Client: My target is a Calx-beta domain-containing protein from Vibrio, possibly just one domain of it: IKDDGTGPGPGTPDNDKPELSVTGGGDVNEGTDAVFTVSLSNETEAPVVVNLAPTTDGNYTAEAGDIGEMVVTYVDSNNQTQTLTVDGSGNVTIPAGITDITVTIPTTGDDVYEGDETFGLVVTESNNVTSNGTATGTATIK

The starting design is a 64-residue minibinder: SSSYENAAEIALLRRLLPRFERILPELEAEYKKDPDPDTEANIATLRRLIANIRQQIAELEAAQ

In silico complex, binder last:
């Protein structure tokens, strides 16, 4: 009898890698923050480094000057809100055991209405510790 | 944590709290206009962050 005590089988190494995902920012009024949630599908034993890239190029229509510096927070195992430092390249370290971080990104209004503009939060994990390595959420500045 | 570390943490949380408190009603208004699951999830997240920050400040101030 084979119980589900079976972890990864032969030729399938550690399948406990979390899947990375991003809940998108939706519609936000110019001058307020867009809110994204970056998630790992399961806890990890080690910290996970991700790159957080607010992105305005490609098919996105906002300009880089329409968005500001992001703030990254999470709730720790003591139910206390903590911030994460974003380094100069956009990297943060998700502590071991944490599965959700919140990214808030200011949108700046100038005096000129420019119509609805979009940007993305592109999240990349490059150490092969997630199953998918990248995820993207979008926001629309109204 | 020491009383000096608590004061710095309180100052940070007191700068973050009003920012999140301003975002929440904007998301709630957007959800009423155009309901979607992403906005609903972000509303739930912000409500929890705000409640946690308020409690955290209260606990740290009581420990000063």
């Amino acid at each position: 009898i084979k119980d589900d005590g079976t972890g990864p089988g032969p030729g399938t190494p550690d399948n406990d890698k979390p899947e990375l995902s991003v809940t998108g920012g939706g519609d936000v009024n110019e001058g307020t923050d867009a809110v994204f949630t970056v998630s790992l599908s399961n806890e990890t034993e080690a910290p996970v480094v991700v790159n957080l890239a607010p992105t305005t190029d490609g098919n996105y229509t906002a300009e880089a000057g329409d968005i500001g510096e992001m703030v990254v927070t999470y709730v720790d195992s003591n139910n206390q809100t903590q911030t994460l430092t974003v380094d100069g390249s956009g990297n943060v370290t998700i502590p071991a055991g944490i599965t959700d971080i919140t990214v808030t990104i200011p949108t700046t209004g100038d005096d000129v209405y420019e119509g609805d503009e979009t940007f993305g939060l592109v999240v990349t994990e490059s150490n092969n510790v997630t199953s998918n390595g990248t995820a993207t959420g979008t926001a629309t500045i109204k | 944590s020491s009383s000096y570390e608590n004061a710095a943490e309180i100052a940070l949380l007191r700068r973050l709290l009003p920012r999140f408190e301003r975002i929440l009603p904007e998301l709630e208004a957007e959800y009423k206009k155009d309901p979607d699951p992403d906005t609903e999830a972000n509303i739930a997240t912000l409500r929890r962050l705000i409640a946690n920050i308020r409690q955290q400040i209260a606990e740290l101030e009581a420990a000063q």

How does it sit?

Consultant: Two helices lie against the target's strands and loops. In the first, R19 forms a salt bridge with target D33, I23 rests on target D33 and V35, and E26 hydrogen-bonds to target N29. The binder's acidic E30 and D34 sit near the target's equally acidic D27. In the second, N42 bonds to the target backbone at G24 and V35, N52 to target N79, and Q56 to the backbone of target T81. All structures and binding outcomes here are computed, so treat them as plausible estimates rather than measurements.

Client: What does E30M+Q56R+E59M do?

Consultant: It comes out far behind in the prediction, with no reliable placement on the target. It removes an acid near target D27, but also replaces Q56, which fits against target Q80 and T81, and E59, which grazes target Q80. Losing the glutamine may be the cost, though this step cannot separate the mutations.

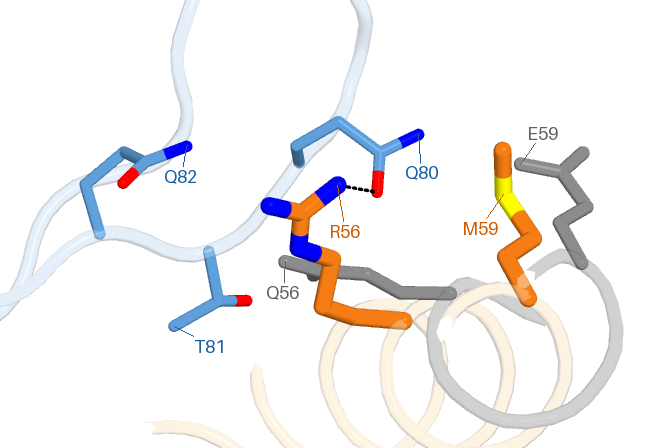
Q56R+E59M beside target Q80, T81 and Q82, with old side chains gray, new ones orange and target residues blue. Only one of the repeated predictions is pictured each time, with dashes for its possible hydrogen bonds; the discussion ignores those that don't recur across predictions.

Client: And E26Q+E30S+K33R?

Consultant: This comes out ahead and becomes the parent sequence, the base for further mutations. Q26 hydrogen-bonds to target T32, where E26 bonded to target N29. The small, neutral S30 only brushes target D27, and binder position 33 makes no lasting contact either way. Shedding negative charge beside an acidic patch plausibly helps.

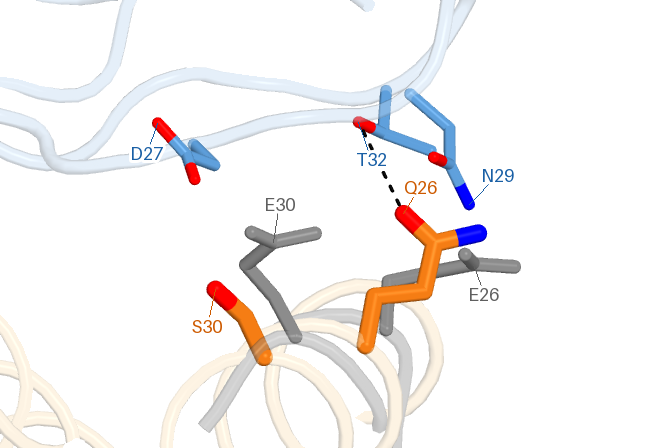
E26Q+E30S with target D27, N29 and T32.

Client: What about R19M+L27R?

Consultant: The prediction puts it ahead, so both mutations join the parent sequence. M19 gives up the salt bridge to target D33 and settles on target V71 and T104, whose methyl groups suit a nonpolar side chain. L27 hardly reached the target, whereas R27 lies against target V28 and bonds to the backbone of target D33. Binder I23 and Q26 gain packing, while F20 loses target T104. Either mutation, or both, could account for the gain.

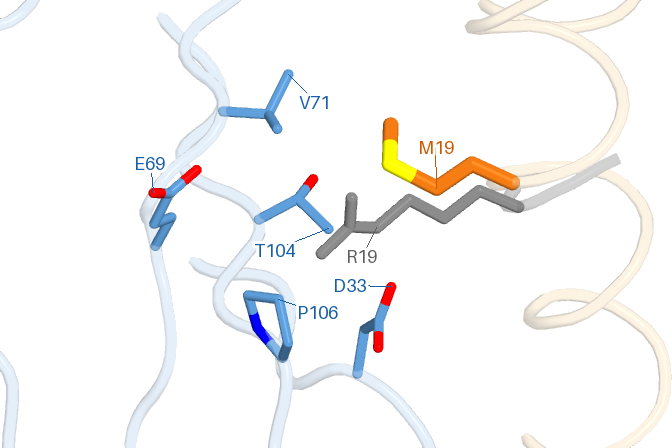
R19M among target D33, V71, T104 and P106.

Client: How does N42I+R48Q+L49T fare?

Consultant: It falls far behind. I42 still touches target G24 and V35, but its hydrocarbon side chain cannot make asparagine's hydrogen bonds to their backbone. The shorter T49 loses leucine's packing on target T102 and only skims target T81. Q48 keeps target V75 and adds a bond to target N79, apparently too little compensation.

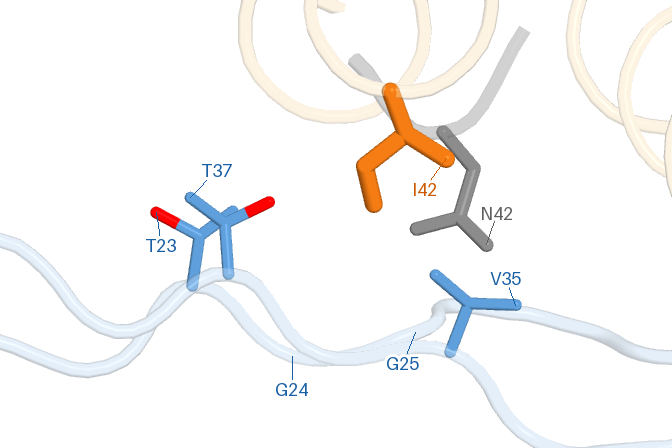
N42I near target G24, V35 and T37.

Client: What happens with Q56D alone?

Consultant: It comes out behind in the prediction. D56 keeps the contact with target Q80 and the backbone bond to target T81, and even adds another bond to that threonine, while binder R48 loses target V75. These contacts do not clearly explain the decline.

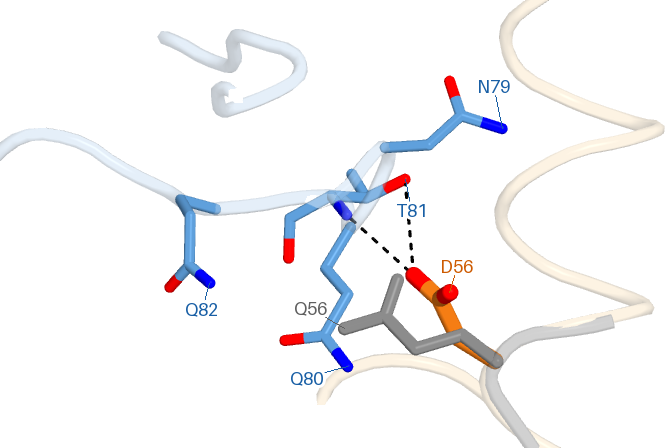
Q56D with target N79, Q80, T81 and Q82.

Client: And D34N+D36Y+E59S?

Consultant: That step lands far behind. It removes the binder's loop acids near target D27, but N34 makes no stable contact, Y36 scarcely reaches that aspartate, and S59 loses a faint touch on target Q80. Binder Q26 also loses its hold on target V28 and N29, which may matter. Relieving like charges is evidently not enough.

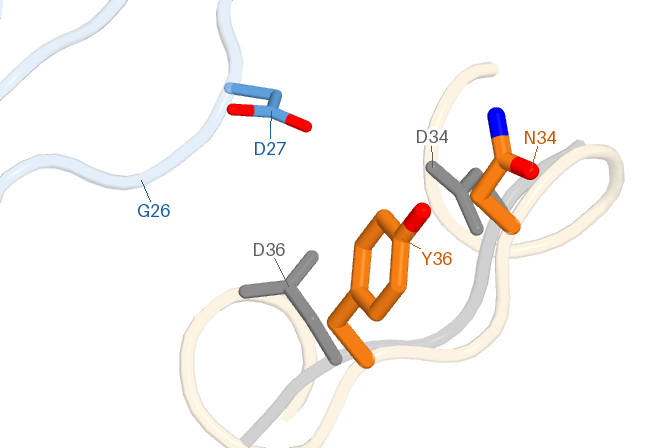
D34N+D36Y beside target G26 and D27.

Client: What does M19Y+R22H give?

Consultant: It comes out far behind, without a dependable bound arrangement. R22 had no persistent contact, so I suspect the rigid tyrosine ring fits poorly where flexible M19 met target V71 and T104.

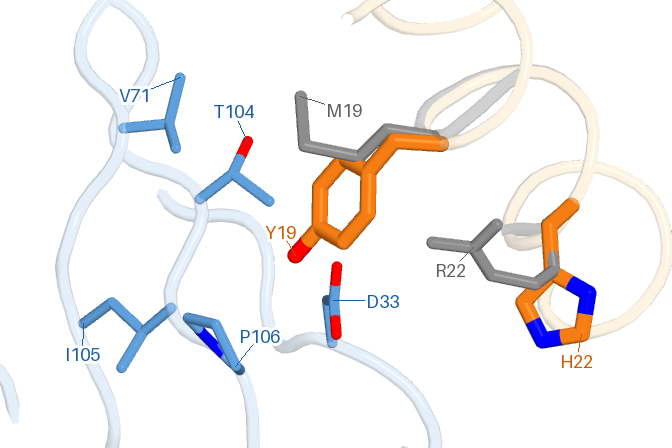
M19Y+R22H overlaid on the parent's pose, near target D33, V71 and T104.

Client: How about Q26K+I53Y?

Consultant: The prediction leaves it far behind and cannot place it with confidence. In the parent sequence, Q26 bonds to target N29 and I53 rests on target T81. Lysine cannot accept hydrogen bonds as glutamine does, and tyrosine needs more room than isoleucine. Either could hurt.

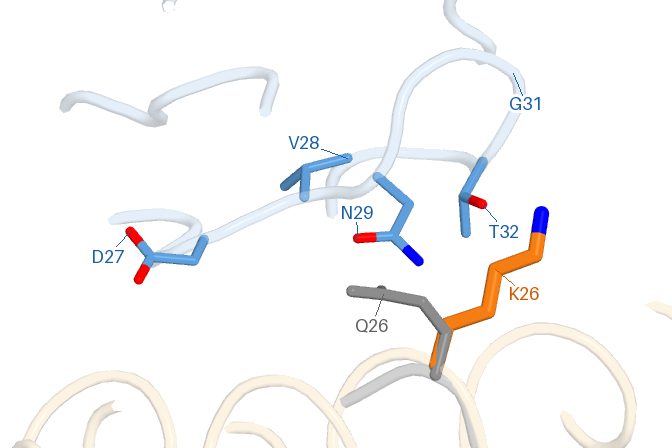
Q26K overlaid on the parent's pose, with target V28, N29 and T32.

Client: And R27K+L49V?

Consultant: Far behind in the prediction, with no convincing pose, although both swaps are conservative. Lysine keeps the charge but lacks arginine's broad hydrogen-bonding head, which may be needed at the backbone of target D33. Valine may be too short to span target T81 and T102 as L49 does.

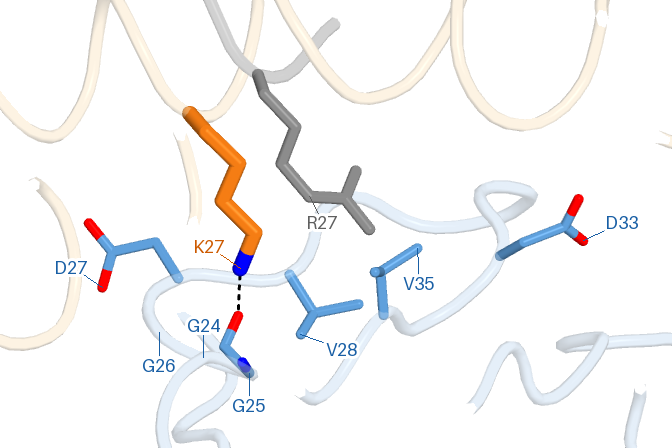
R27K among target D27, V28, D33 and V35.

Client: What comes of L16D+D38E+Q56M?

Consultant: This also comes out far behind, its position uncertain. L16D puts a charge where leucine grazed target V71, T73 and T83. D38E lengthens a side chain resting on target G24, and Q56M removes the amide at target T81. The blame cannot be divided.

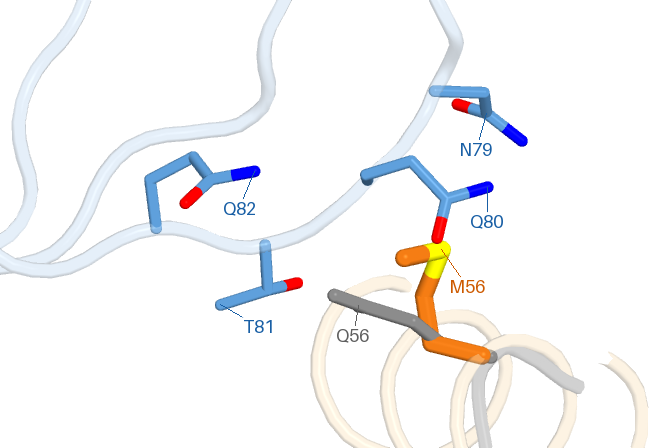
Q56M overlaid on the parent's pose, beside target Q80 and T81.

Client: What about Q26E+D34N+Q56V?

Consultant: It ends up far behind, with no trustworthy complex. Q26E restores an acid near target D27 while D34N removes another. Valine lacks the reach and polar groups that Q56 offers target Q80 and T81, and it suits helices less well, so it is a reasonable suspect.

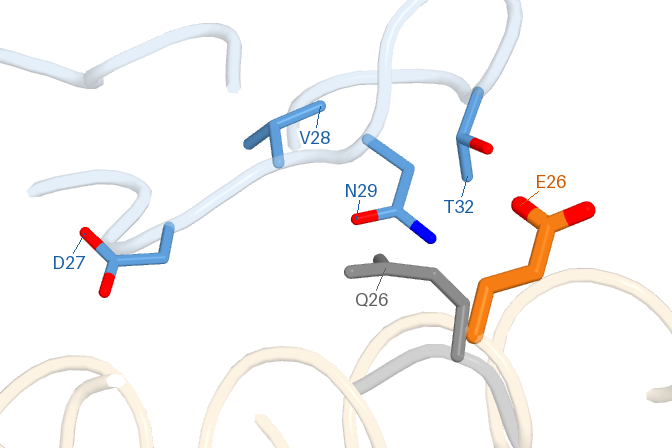
Q26E overlaid on the parent's pose, near target D27, V28 and N29.

Client: And E9K+Q56L?

Consultant: The prediction puts the pair far behind and finds no settled pose. E9 had no steady partner on the target. Leucine is about glutamine's size, but its side chain cannot replace the bond from Q56 to the backbone of target T81.

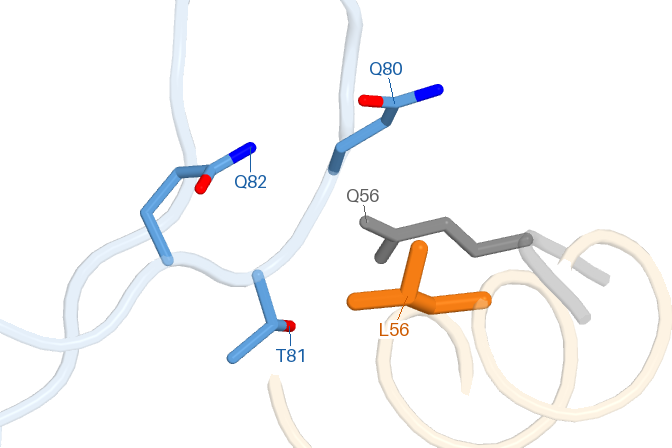
Q56L with target Q80, T81 and Q82.

Client: How does L16M+M19T+S30Q do?

Consultant: It trails far behind, again without a reliable placement. Binder L16 and S30 touched the target only lightly, whereas M19 lay against target V71 and T104. Threonine may be too short for that role, though it is not tested alone.

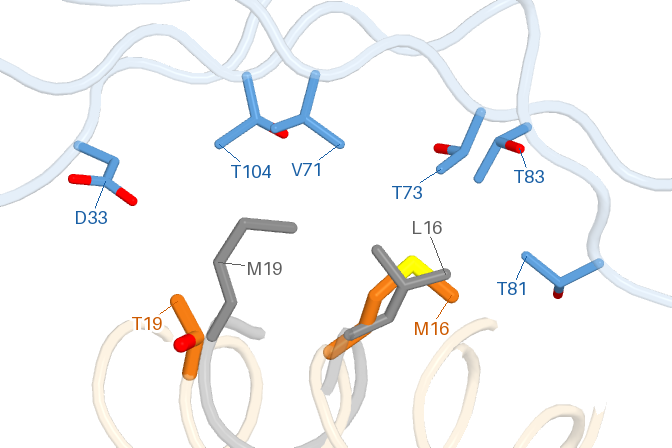
L16M+M19T overlaid on the parent's pose, with target V71, T73, T83 and T104.

Client: What about L16N+I23R?

Consultant: It comes out far behind, and no clear bound pose emerges. I23 sat against target T32, D33 and V35. Arginine might seem a match for that aspartate, but it probably sacrifices a compact nonpolar fit. L16N also makes a nonpolar position polar.

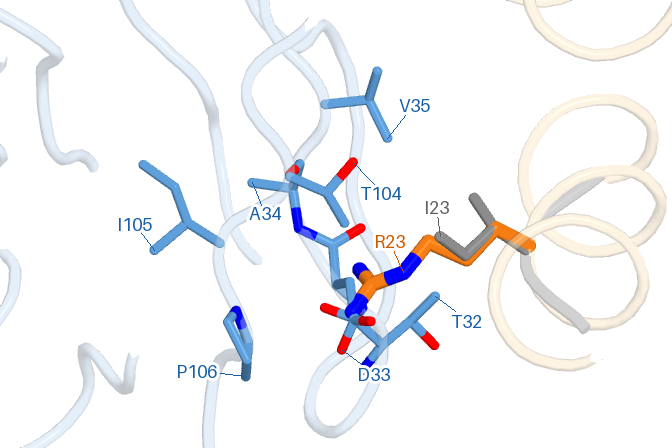
I23R overlaid on the parent's pose, beside target T32, D33 and V35.

Client: And D36K+T45Y+L49S?

Consultant: This step is far behind in the prediction, its docking unresolved. D36K reverses a charge near target D27, which looks helpful in principle. However, T45 and L49 both rested on target T102, and enlarging one while shrinking the other may spoil that fit.

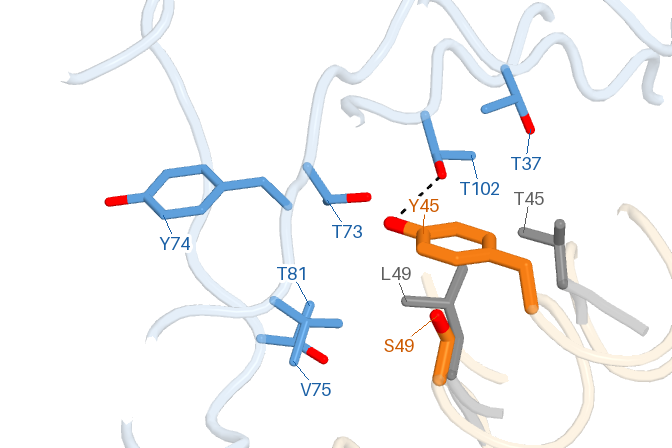
T45Y+L49S near target V75, T81 and T102.

Client: What does E9K do alone?

Consultant: It comes out ahead in the prediction and is kept. Where E9 made no lasting contact, K9 donates hydrogen bonds to target Q82 and the backbone of target T81, a likely source of the gain. Binder Q26 regains its bond to target T32, while it and I23 lose some packing. This also singles out Q56L as the damaging part of E9K+Q56L.

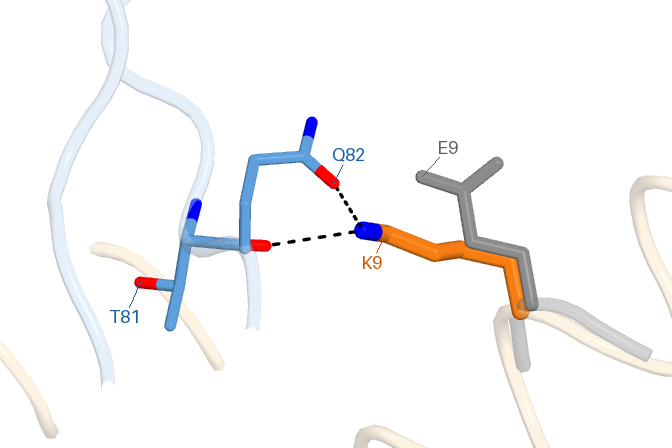
E9K beside target T81 and Q82.

Client: Which design is best overall?

Consultant: The one carrying E9K+R19M+E26Q+L27R+E30S+K33R, which comes out far ahead of the start and has a confidently predicted interface: SSSYENAAKIALLRRLLPMFERILPQREASYKRDPDPDTEANIATLRRLIANIRQQIAELEAAQ

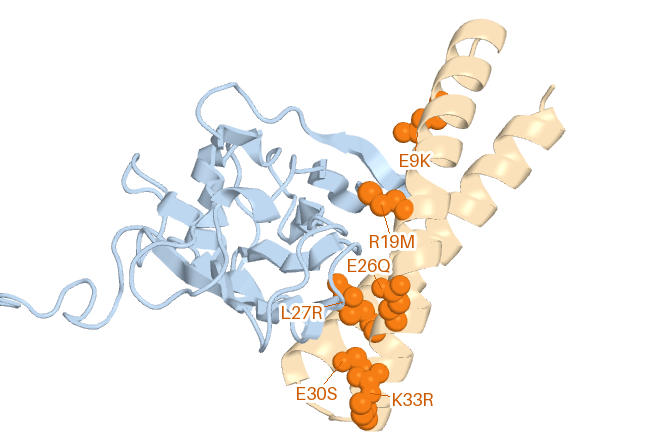
The final complex, with the target pale blue, the binder pale orange and side chains that differ from the start as orange spheres.

Client: So what does this target want from a binder?

Consultant: The predictions favor side chains that hydrogen-bond to its exposed backbone: the amides of binder N42 and Q56, and the long donors K9 and R27. Binder Q26 and N52 add neutral polar contacts with target T32 and N79. Between these, the favored packing comes from medium-sized nonpolar residues: M19 on target V71 and T104, I23 on target V35, L49 on target T102 and I53 on target T81. Only the preferences for K9 and Q56 rest on isolated mutations.

The predictions disfavor replacing Q56 and, less certainly, shortening L49, charging I23 or putting tyrosine at binder positions 19, 45 or 53. Near target D27, they favor a design with neutral Q26 and small S30, but no step that removes the loop acids D34 or D36 comes out ahead. Ease charge repulsion only while preserving the backbone bonds and close packing.